# Mutating a nanobody against a DUF2384 domain-containing protein

Target, a DUF2384 domain-containing protein from Bacillota: MNNEELKHKIHSMASSTLTEEIYISPVGLLMKIGVLSAKDYEDWRCGRVPYLEKVCKANLRKLSFIMKELRAYALENQLKPSWTAYNRWGVKGKKIPLRFSKSGDALIEKAYATHYVANTANNVR

Starting nanobody, numbered sequentially along its chain: QLQLVESGGGLVQAGGSMRLSCAASRNVNILISGWHRQAPGKQRELVAKIADSVTSYADSVKGRFTISRDNTKNTVYLQMNSLKVEDTAVYYCAALVPGEPDPYWGQGTQVTVSS

Modelled complex:
């Protein structure tokens, strides 16, 4: 799949998500397009893998492209960004942050943790 | 932990009206709320969502259903008018709290529309 085909798929899946859910998450989009399995997501949320990108079925350049295109879609559709704190599931009494990227770069981590919420009527798409 | 409690479901005749309520157990800031429904043998689908005063509806319910929020009661409503048999489903409310990646879900309330 070339980058133009992937861009169209990302925008299509993001638009579909807005009709199906109350928000868009980068992690949810990765699952919807088939880059991240539900089992690997659970393993990551439970702390069984060291970072999300390790279990994604795409190289780092493709993941960066997906994240860029989701952000572009969000800007084009005036979605409200909302940062979230992903913590390990199944740990009682303490919050253990999860890591998304191989590098741990703060901007990459913020990008993965940013959800998008629609502030406009979205009944045509 | 935030709990969402749905109420107002039940049996109604086609053409009738029903109002669902979704009350939050604590006074917390909610970024966006929504109603989903799941009919037997079908996938869960989004029905309506509200952020502040901006609303969105599924095409199948537009013009018949109205979502609203009363912030003083921490309650989200779904007014359902001109009900059809195909509106029969379990209705779930959902809410997203700022800073939290996972939405909260109610346990669901059954709506049954008889012809």
């Amino acid at each position: 799949m070339n980058n133009e085909e992937l861009k169209h798929k990302i925008h299509s899946m993001a638009s579909s998500t807005l009709t199906e859910e109350i928000y868009i998450s980068p992690v949810g989009l990765l699952m919807k397009i088939g880059v991240l399995s539900a089992k690997d997501y659970e393993d990551w949320r439970c702390g069984r893998v060291p970072y999300l990108e390790k279990v994604c079925k795409a190289n780092l350049r493709k993941l960066s492209f997906i994240m860029k295109e989701l952000r572009a879609y969000a800007l084009e559709n005036q979605l409200k960004p909302s940062w979230t704190a992903y913590n390990r599931w199944g740990v009682k009494g303490k919050k253990i942050p999860l890591r998304f990227s191989k590098s741990g770069d703060a901007l990459i981590e913020k990008a993965y943790a940013t959800h998008y919420v629609a502030n406009t009527a979205n009944n045509v798409r | 932990q935030l709990q969402l409690v749905e109420s107002g479901g039940g049996l109604v005749q086609a053409g009738g009206s029903m109002r669902l309520s979704c009350a939050a157990s604590r006074n917390v800031n909610i970024l966006i709320s929504g109603w989903h429904r799941q009919a037997p043998g079908k996938q869960r689908e989004l029905v309506a969502k509200i952020a502040d005063s901006v609303t969105s509806y599924a095409d199948s319910v537009k013009g018949r259903f109205t979502i609203s929020r009363d912030n003083t009661k921490n309650t989200v409503y779904l007014q359902m008018n001109s009900l059809k048999v195909e509106d029969t489903a379990v209705y779930y409310c959902a809410a997203l709290v700022p800073g939290e990646p996972d939405p909260y879900w109610g346990q669901g309330t059954q709506v049954t529309v008889s012809s």

All structures and effects on binding described here are computed predictions, not laboratory measurements.

## Design 1: S56F

Does S56F leave binding intact?

Prediction: No, it severely impairs binding compared with the starting nanobody, our initial template.

In the binder's CDR2, S56 only grazes target N123. With phenylalanine there, the binder cannot be placed reliably, so a large aromatic ring may suit this polar edge poorly.

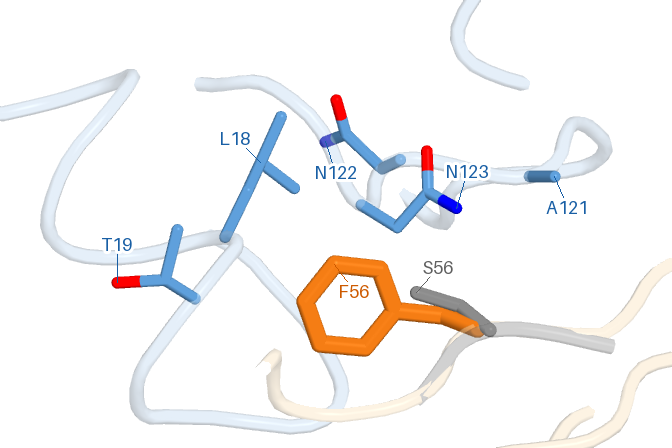
S56F laid onto the template's pose near target N122 and N123, with the old side chain gray, the new one orange and target residues blue. Throughout, dashed lines are the polar contacts of just the one model drawn; the text goes by what most predictions agree on, which may be fewer bonds.

## Design 2: I32V

Would I32V strengthen how the binder grips the target?

Prediction: Yes, it strengthens binding.

I32 in CDR1 rests against target I22 and V117. Valine, one carbon smaller but still branched and hydrophobic, keeps only the I22 contact. It may fit more easily, though the contacts alone do not explain the gain. I32V joins the template.

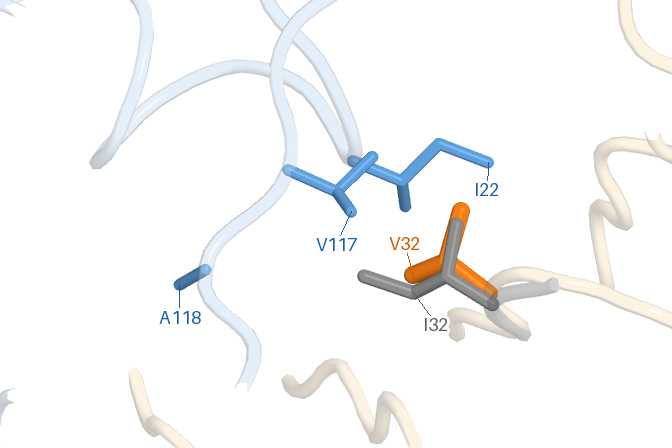
I32V with target I22, V117 and A118.

## Design 3: S56N

Does S56N improve binding to the target?

Prediction: No, it's roughly neutral.

In this template, binder S56 has no lasting contact, and asparagine merely brushes target A118. A modest polar side chain seems tolerated without adding much. The template keeps S56.

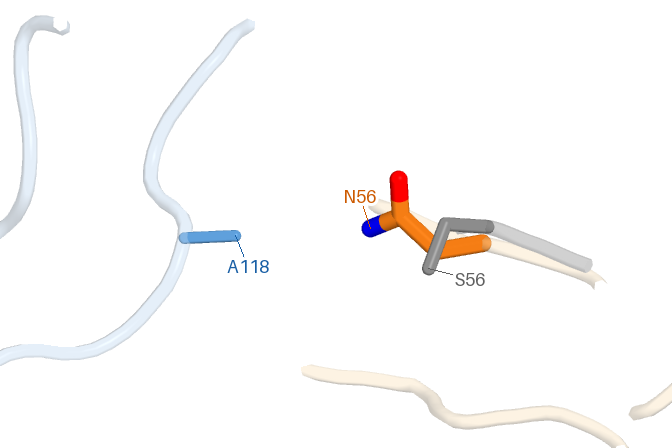
S56N with target A118.

## Design 4: G99Y/E100N

Is G99Y/E100N likely to hurt the interaction with the target?

Prediction: Yes, it likely hurts it badly.

In CDR3, Y99 preserves glycine's backbone hydrogen bond to target A85 and adds contact with target W83. Position 100 skims target T84 before and after, while binder L31 loses target V117. Glycine's flexibility or glutamate's charge could matter, but the pair does not separate them.

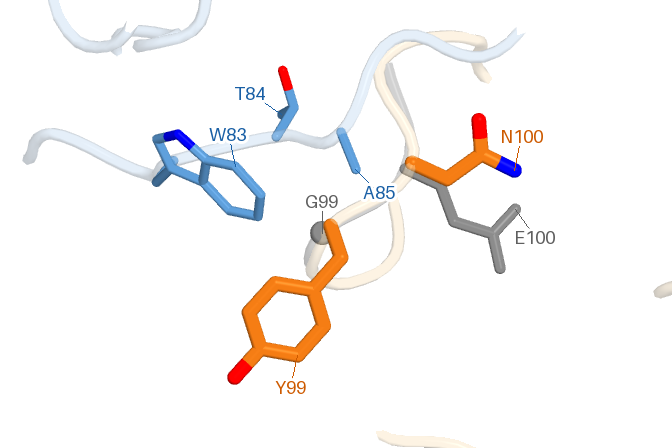
G99Y/E100N with target W83, T84 and A85.

## Design 5: P103Y

What happens to binding if we introduce P103Y?

Prediction: Binding decreases sharply.

P103 in CDR3 lies against target Y23, and the tyrosine variant has no dependable binding mode. Proline probably supplies both a compact surface for the target's ring and a constraint on the loop's shape.

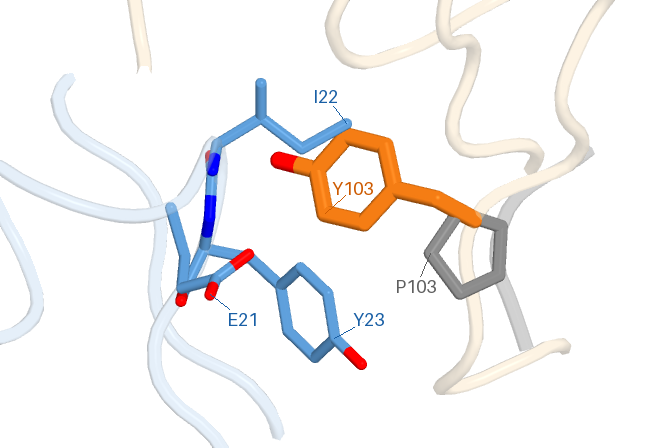
P103Y laid onto the template's pose, with target E21, I22 and Y23.

## Design 6: P101Y

Does P101Y leave binding intact?

Prediction: No, it greatly impairs binding.

P101 in CDR3 nestles against target T84, A85 and Y86. With tyrosine, the arrangement of the complex becomes uncertain. The larger side chain may not fit, or the loop may need proline's rigidity.

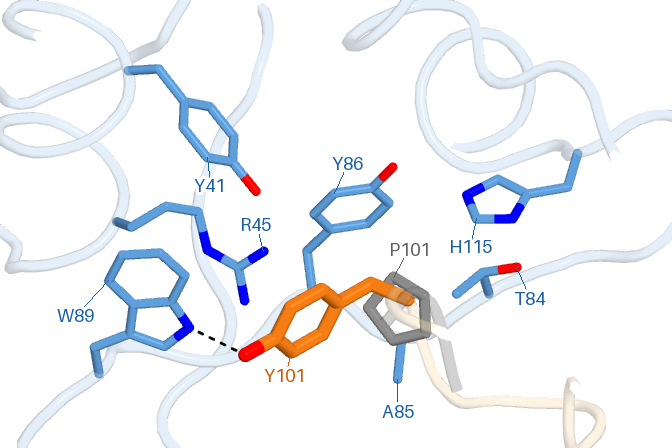
P101Y with target T84, A85, Y86 and their neighbors.

## Design 7: S33I

Would S33I strengthen the binder's grip?

Prediction: No, it weakens the grip.

S33 in CDR1 lightly touches target I22, whereas isoleucine makes no persistent contact. The added hydrophobic bulk finds no partner on the target and might disturb the binder's own packing.

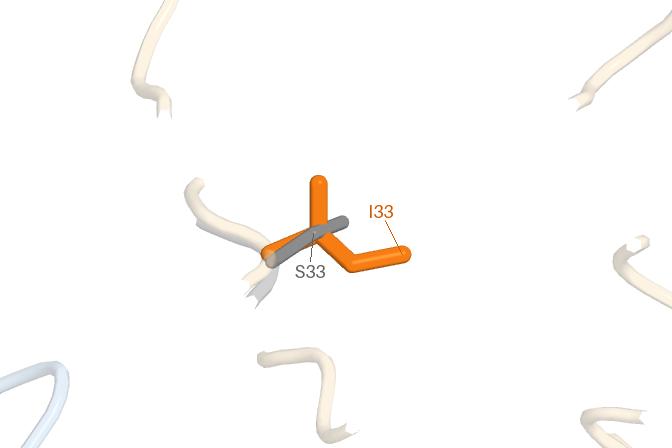
S33I, with no target residue near enough to be drawn.

## Design 8: L96W

Does L96W improve binding to the target?

Prediction: No, it makes binding much worse.

L96 in CDR3 presses against target Y23, a natural pairing of an aliphatic side chain with an aromatic ring. Tryptophan leaves the binder without a credible placement, suggesting too little room for an indole.

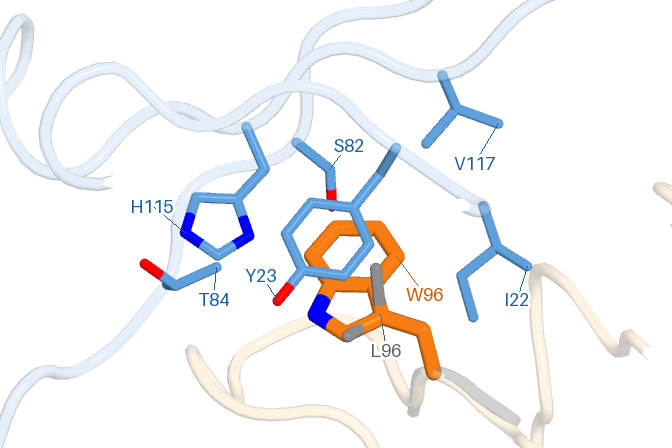
L96W with target I22, Y23, H115 and V117.

## Design 9: D102N

Could you tell me whether D102N is likely to hurt the interaction?

Prediction: Yes, it likely does serious harm.

D102 in CDR3 forms a salt bridge with target R45 and a hydrogen bond to target W89. Asparagine retains only a hydrogen bond to R45, and binder L31 also loses target V117. Since the size scarcely changes, the negative charge appears important.

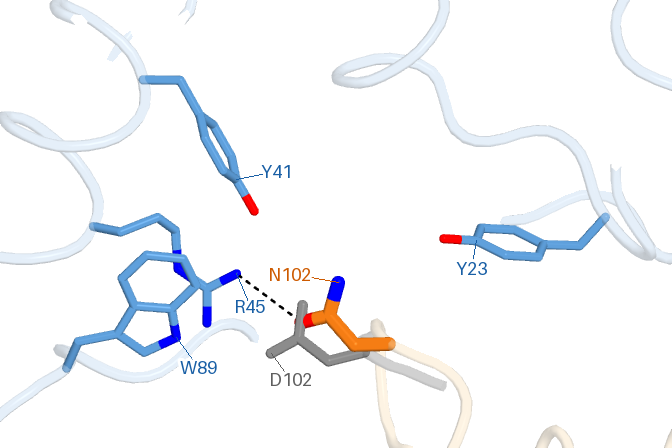
D102N with target Y23, Y41, R45 and W89.

## Design 10: D102E

Suppose we introduce D102E. What happens to binding?

Prediction: Binding decreases.

Glutamate keeps the salt bridge to target R45 but loses the hydrogen bond to target W89. The penalty is smaller than with asparagine, which suggests that charge does part of the job and aspartate's shorter reach lets it serve both partners.

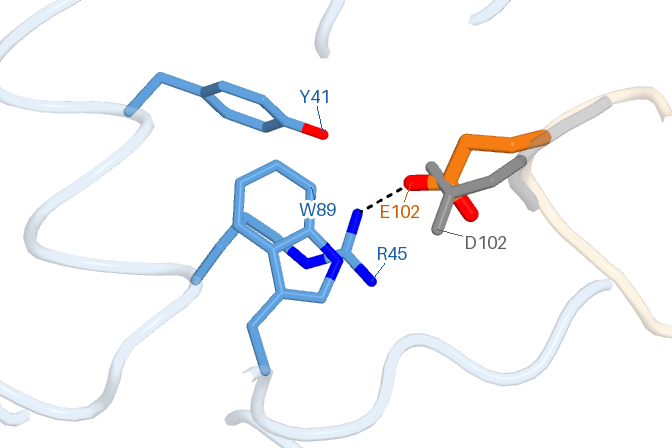
D102E with target Y41, R45 and W89.

## Design 11: D102F

Does D102F leave binding intact?

Prediction: No, it impairs binding drastically.

Phenylalanine cannot reproduce aspartate's bonds to target R45 and W89, and no trustworthy complex emerges. Together, the substitutions here point to a need for a short, negatively charged side chain. The template still carries only I32V.

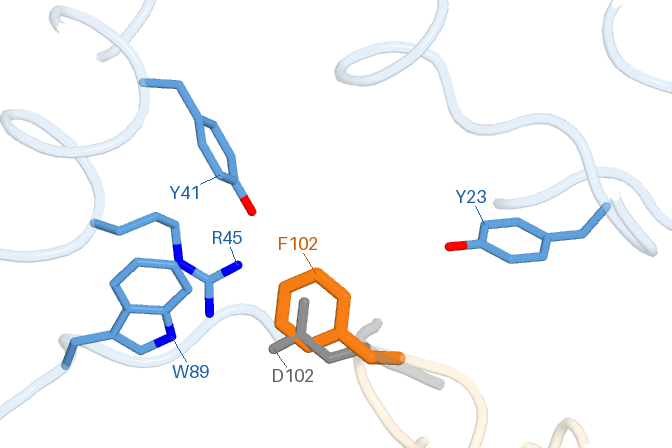
D102F with target Y23, Y41, R45 and W89.

## Design 12: L31Y/V54W

Would L31Y/V54W strengthen the hold on the target?

Prediction: No, it weakens the hold.

In CDR1, Y31 keeps leucine's contact with target V117 and adds K80 and S82. In CDR2, W54 keeps valine's contacts with target N119 and T120 and adds A118. Binder L96 also gains target I22. These extra contacts do not account for the decline, and neither mutation can be blamed alone.

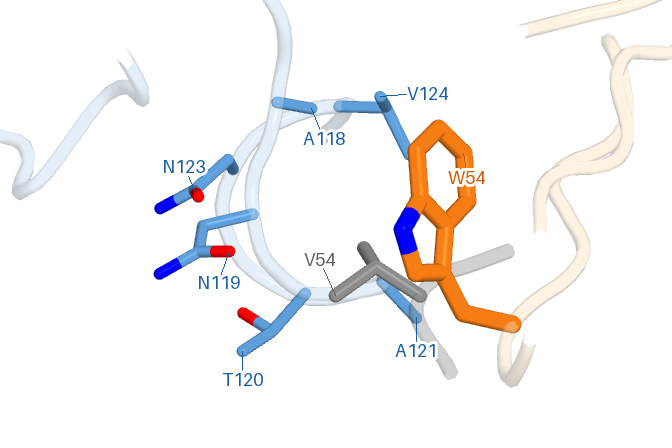
V54W with target A118, N119, T120 and their neighbors.

## Design 13: S53E

Does S53E improve binding to the target?

Prediction: No, it makes little difference.

Neither serine nor glutamate at this CDR2 position engages the target consistently, so the new charge apparently has nothing to pair with. The mutation is not carried forward.

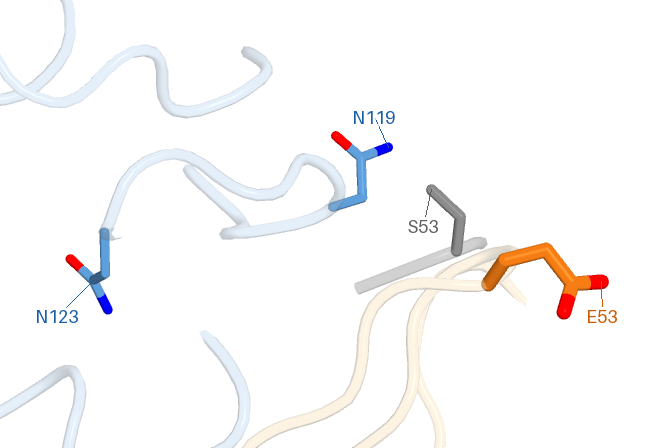
S53E with target N119 and N123.

## Design 14: A94M

Is A94M likely to harm the interaction?

Prediction: Yes, it likely harms it severely.

A94, at the base of CDR3, just reaches target I22. With methionine, the binder's position is no longer well defined. A light contact need not mean spare room, and the longer side chain may crowd its surroundings.

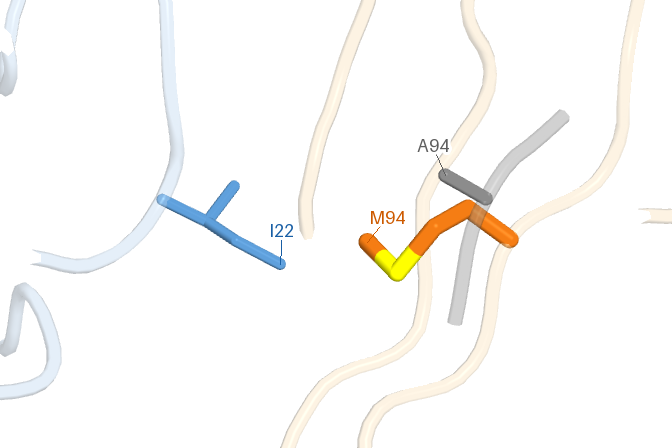
A94M with target I22.

## Design 15: A51N

What happens to binding when A51N is introduced?

Prediction: Binding increases.

A51 in CDR2 makes only glancing contact with target A118 and N119. Asparagine's amide forms a hydrogen bond to the backbone of A118, which plausibly explains the gain. The template becomes I32V/A51N.

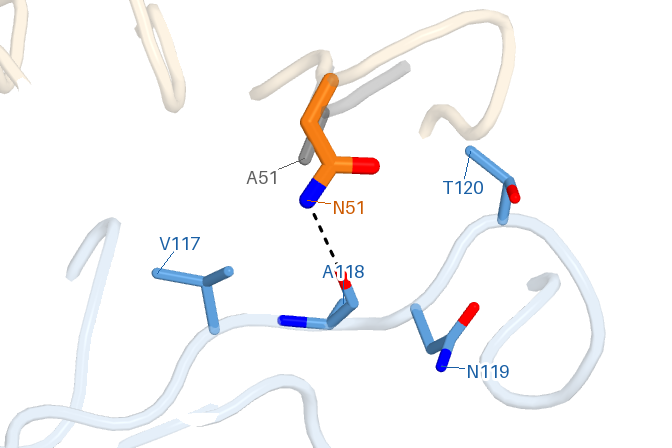
A51N with target V117, A118, N119 and T120.

## Design 16: V32W/G99W

Does V32W/G99W leave binding intact?

Prediction: No, it heavily impairs binding.

Where binder V32 meets only target I22, W32 also reaches V117, A118 and V124 and hydrogen-bonds to the A118 backbone. Binder W99 keeps the backbone bond to target A85 and adds contact with W83.

Elsewhere, binder L31 loses target V117, and binder K49 and N51 lose their hydrogen bonds to the backbones of target E21 and A118, respectively. The added bulk may displace existing interactions, though each tryptophan's share is unknown.

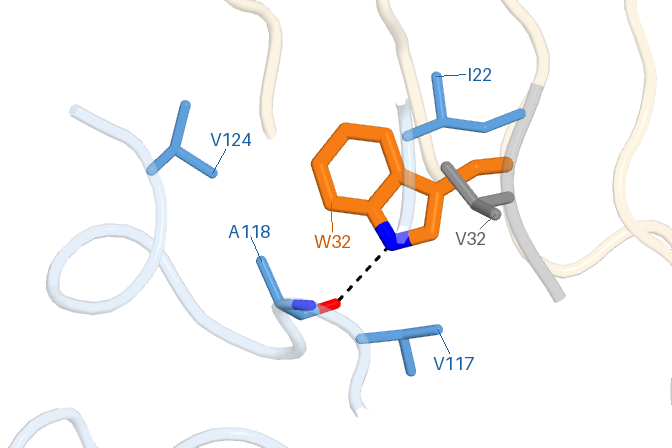
V32W with target I22, V117, A118 and V124.

## Design 17: S33T/A94G

Would S33T/A94G tighten the binder's grip?

Prediction: No, it weakens the grip a great deal.

T33 loses serine's faint contact with target I22, while G94 grazes that residue as alanine does. Binder H36 gains a hydrogen bond to the target E20 backbone, and binder L96 gains contact with I22. The contacts leave so large a drop unexplained. Either mutation might alter how the loops are supported.

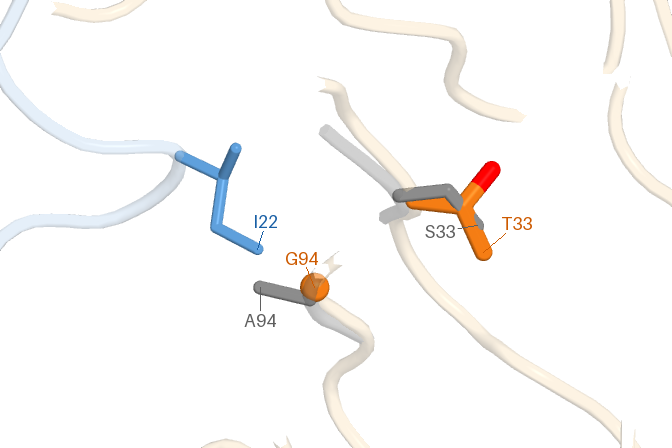
S33T/A94G with target I22.

## Design 18: P101L

Does P101L improve binding to the target?

Prediction: No, it makes binding far worse.

Proline's fit against target T84, A85 and Y86 gives way to an unreliable complex. Leucine fares as poorly as tyrosine, so hydrophobicity seems no substitute for proline's compact ring and restricted backbone.

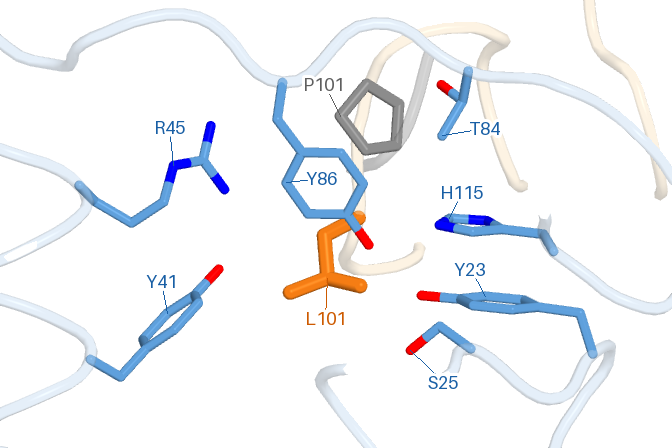
P101L with target Y23, T84, Y86 and their neighbors.

## Design 19: S53D/S56N

Could you say whether S53D/S56N is likely to hurt the interaction?

Prediction: No, it should actually help.

In CDR2, D53, like serine, has no stable target contact. N56 hydrogen-bonds to the backbone of target T120 and leans on N122, where S56 has no steady partner. Binder L31 gains target S82, binder V32 gains target V117, and binder H36 bonds to the target E20 backbone.

Although N56 makes the direct contacts, S56N alone is neutral in the earlier template. Its effect may depend on D53, N51 or both, so the credit goes to the pair. Both mutations are kept.

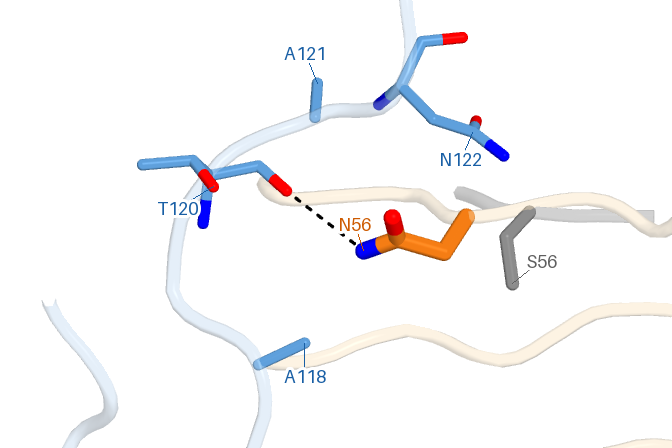
S56N with target A118, T120, A121 and N122.

## The best design: I32V/A51N/S53D/S56N

This design is predicted to bind far better than the starting nanobody, with a confidently modelled interface.

Final sequence: QLQLVESGGGLVQAGGSMRLSCAASRNVNILVSGWHRQAPGKQRELVAKINDDVTNYADSVKGRFTISRDNTKNTVYLQMNSLKVEDTAVYYCAALVPGEPDPYWGQGTQVTVSS

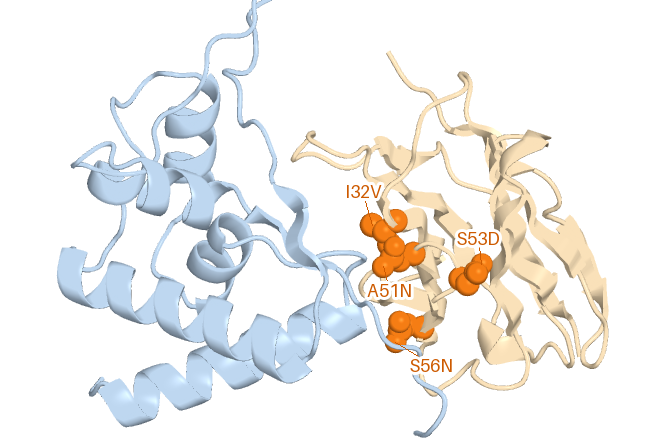
The whole final complex, with the target pale blue, the binder pale orange and the side chains that differ from the start as orange spheres.

## What this target wants from a binder

The predictions favor leaving CDR3 as it starts. Binder L96 and P103 offer compact nonpolar surfaces to target Y23, binder P101 fits against target T84 to Y86, and binder G99 pairs its backbone with target A85. Position 102 does best with aspartate, whose charge and length suit target R45 and W89.

Nearby, they favor moderately sized hydrophobic residues in CDR1: L31 against target K80, S82 and V117, and V32 against target I22 and V117. Binder H36, L46 and K49 engage the target stretch from L18 to I22, although no design tests replacements for them.

In CDR2, they favor small polar side chains that can bond to the target's backbone, with N51 reaching target A118 and N56, introduced alongside D53, reaching target T120. In the final model, binder V54 lies along target N119 to A121, binder T55, Y57 and K62 meet target N122, and binder D59 forms a salt bridge with target R125.

The predictions argue against replacing the CDR3 prolines, removing the charge at binder position 102, or enlarging binder S33 and A94. Every design that introduces an aromatic residue is predicted to bind worse, even when it touches more of the target.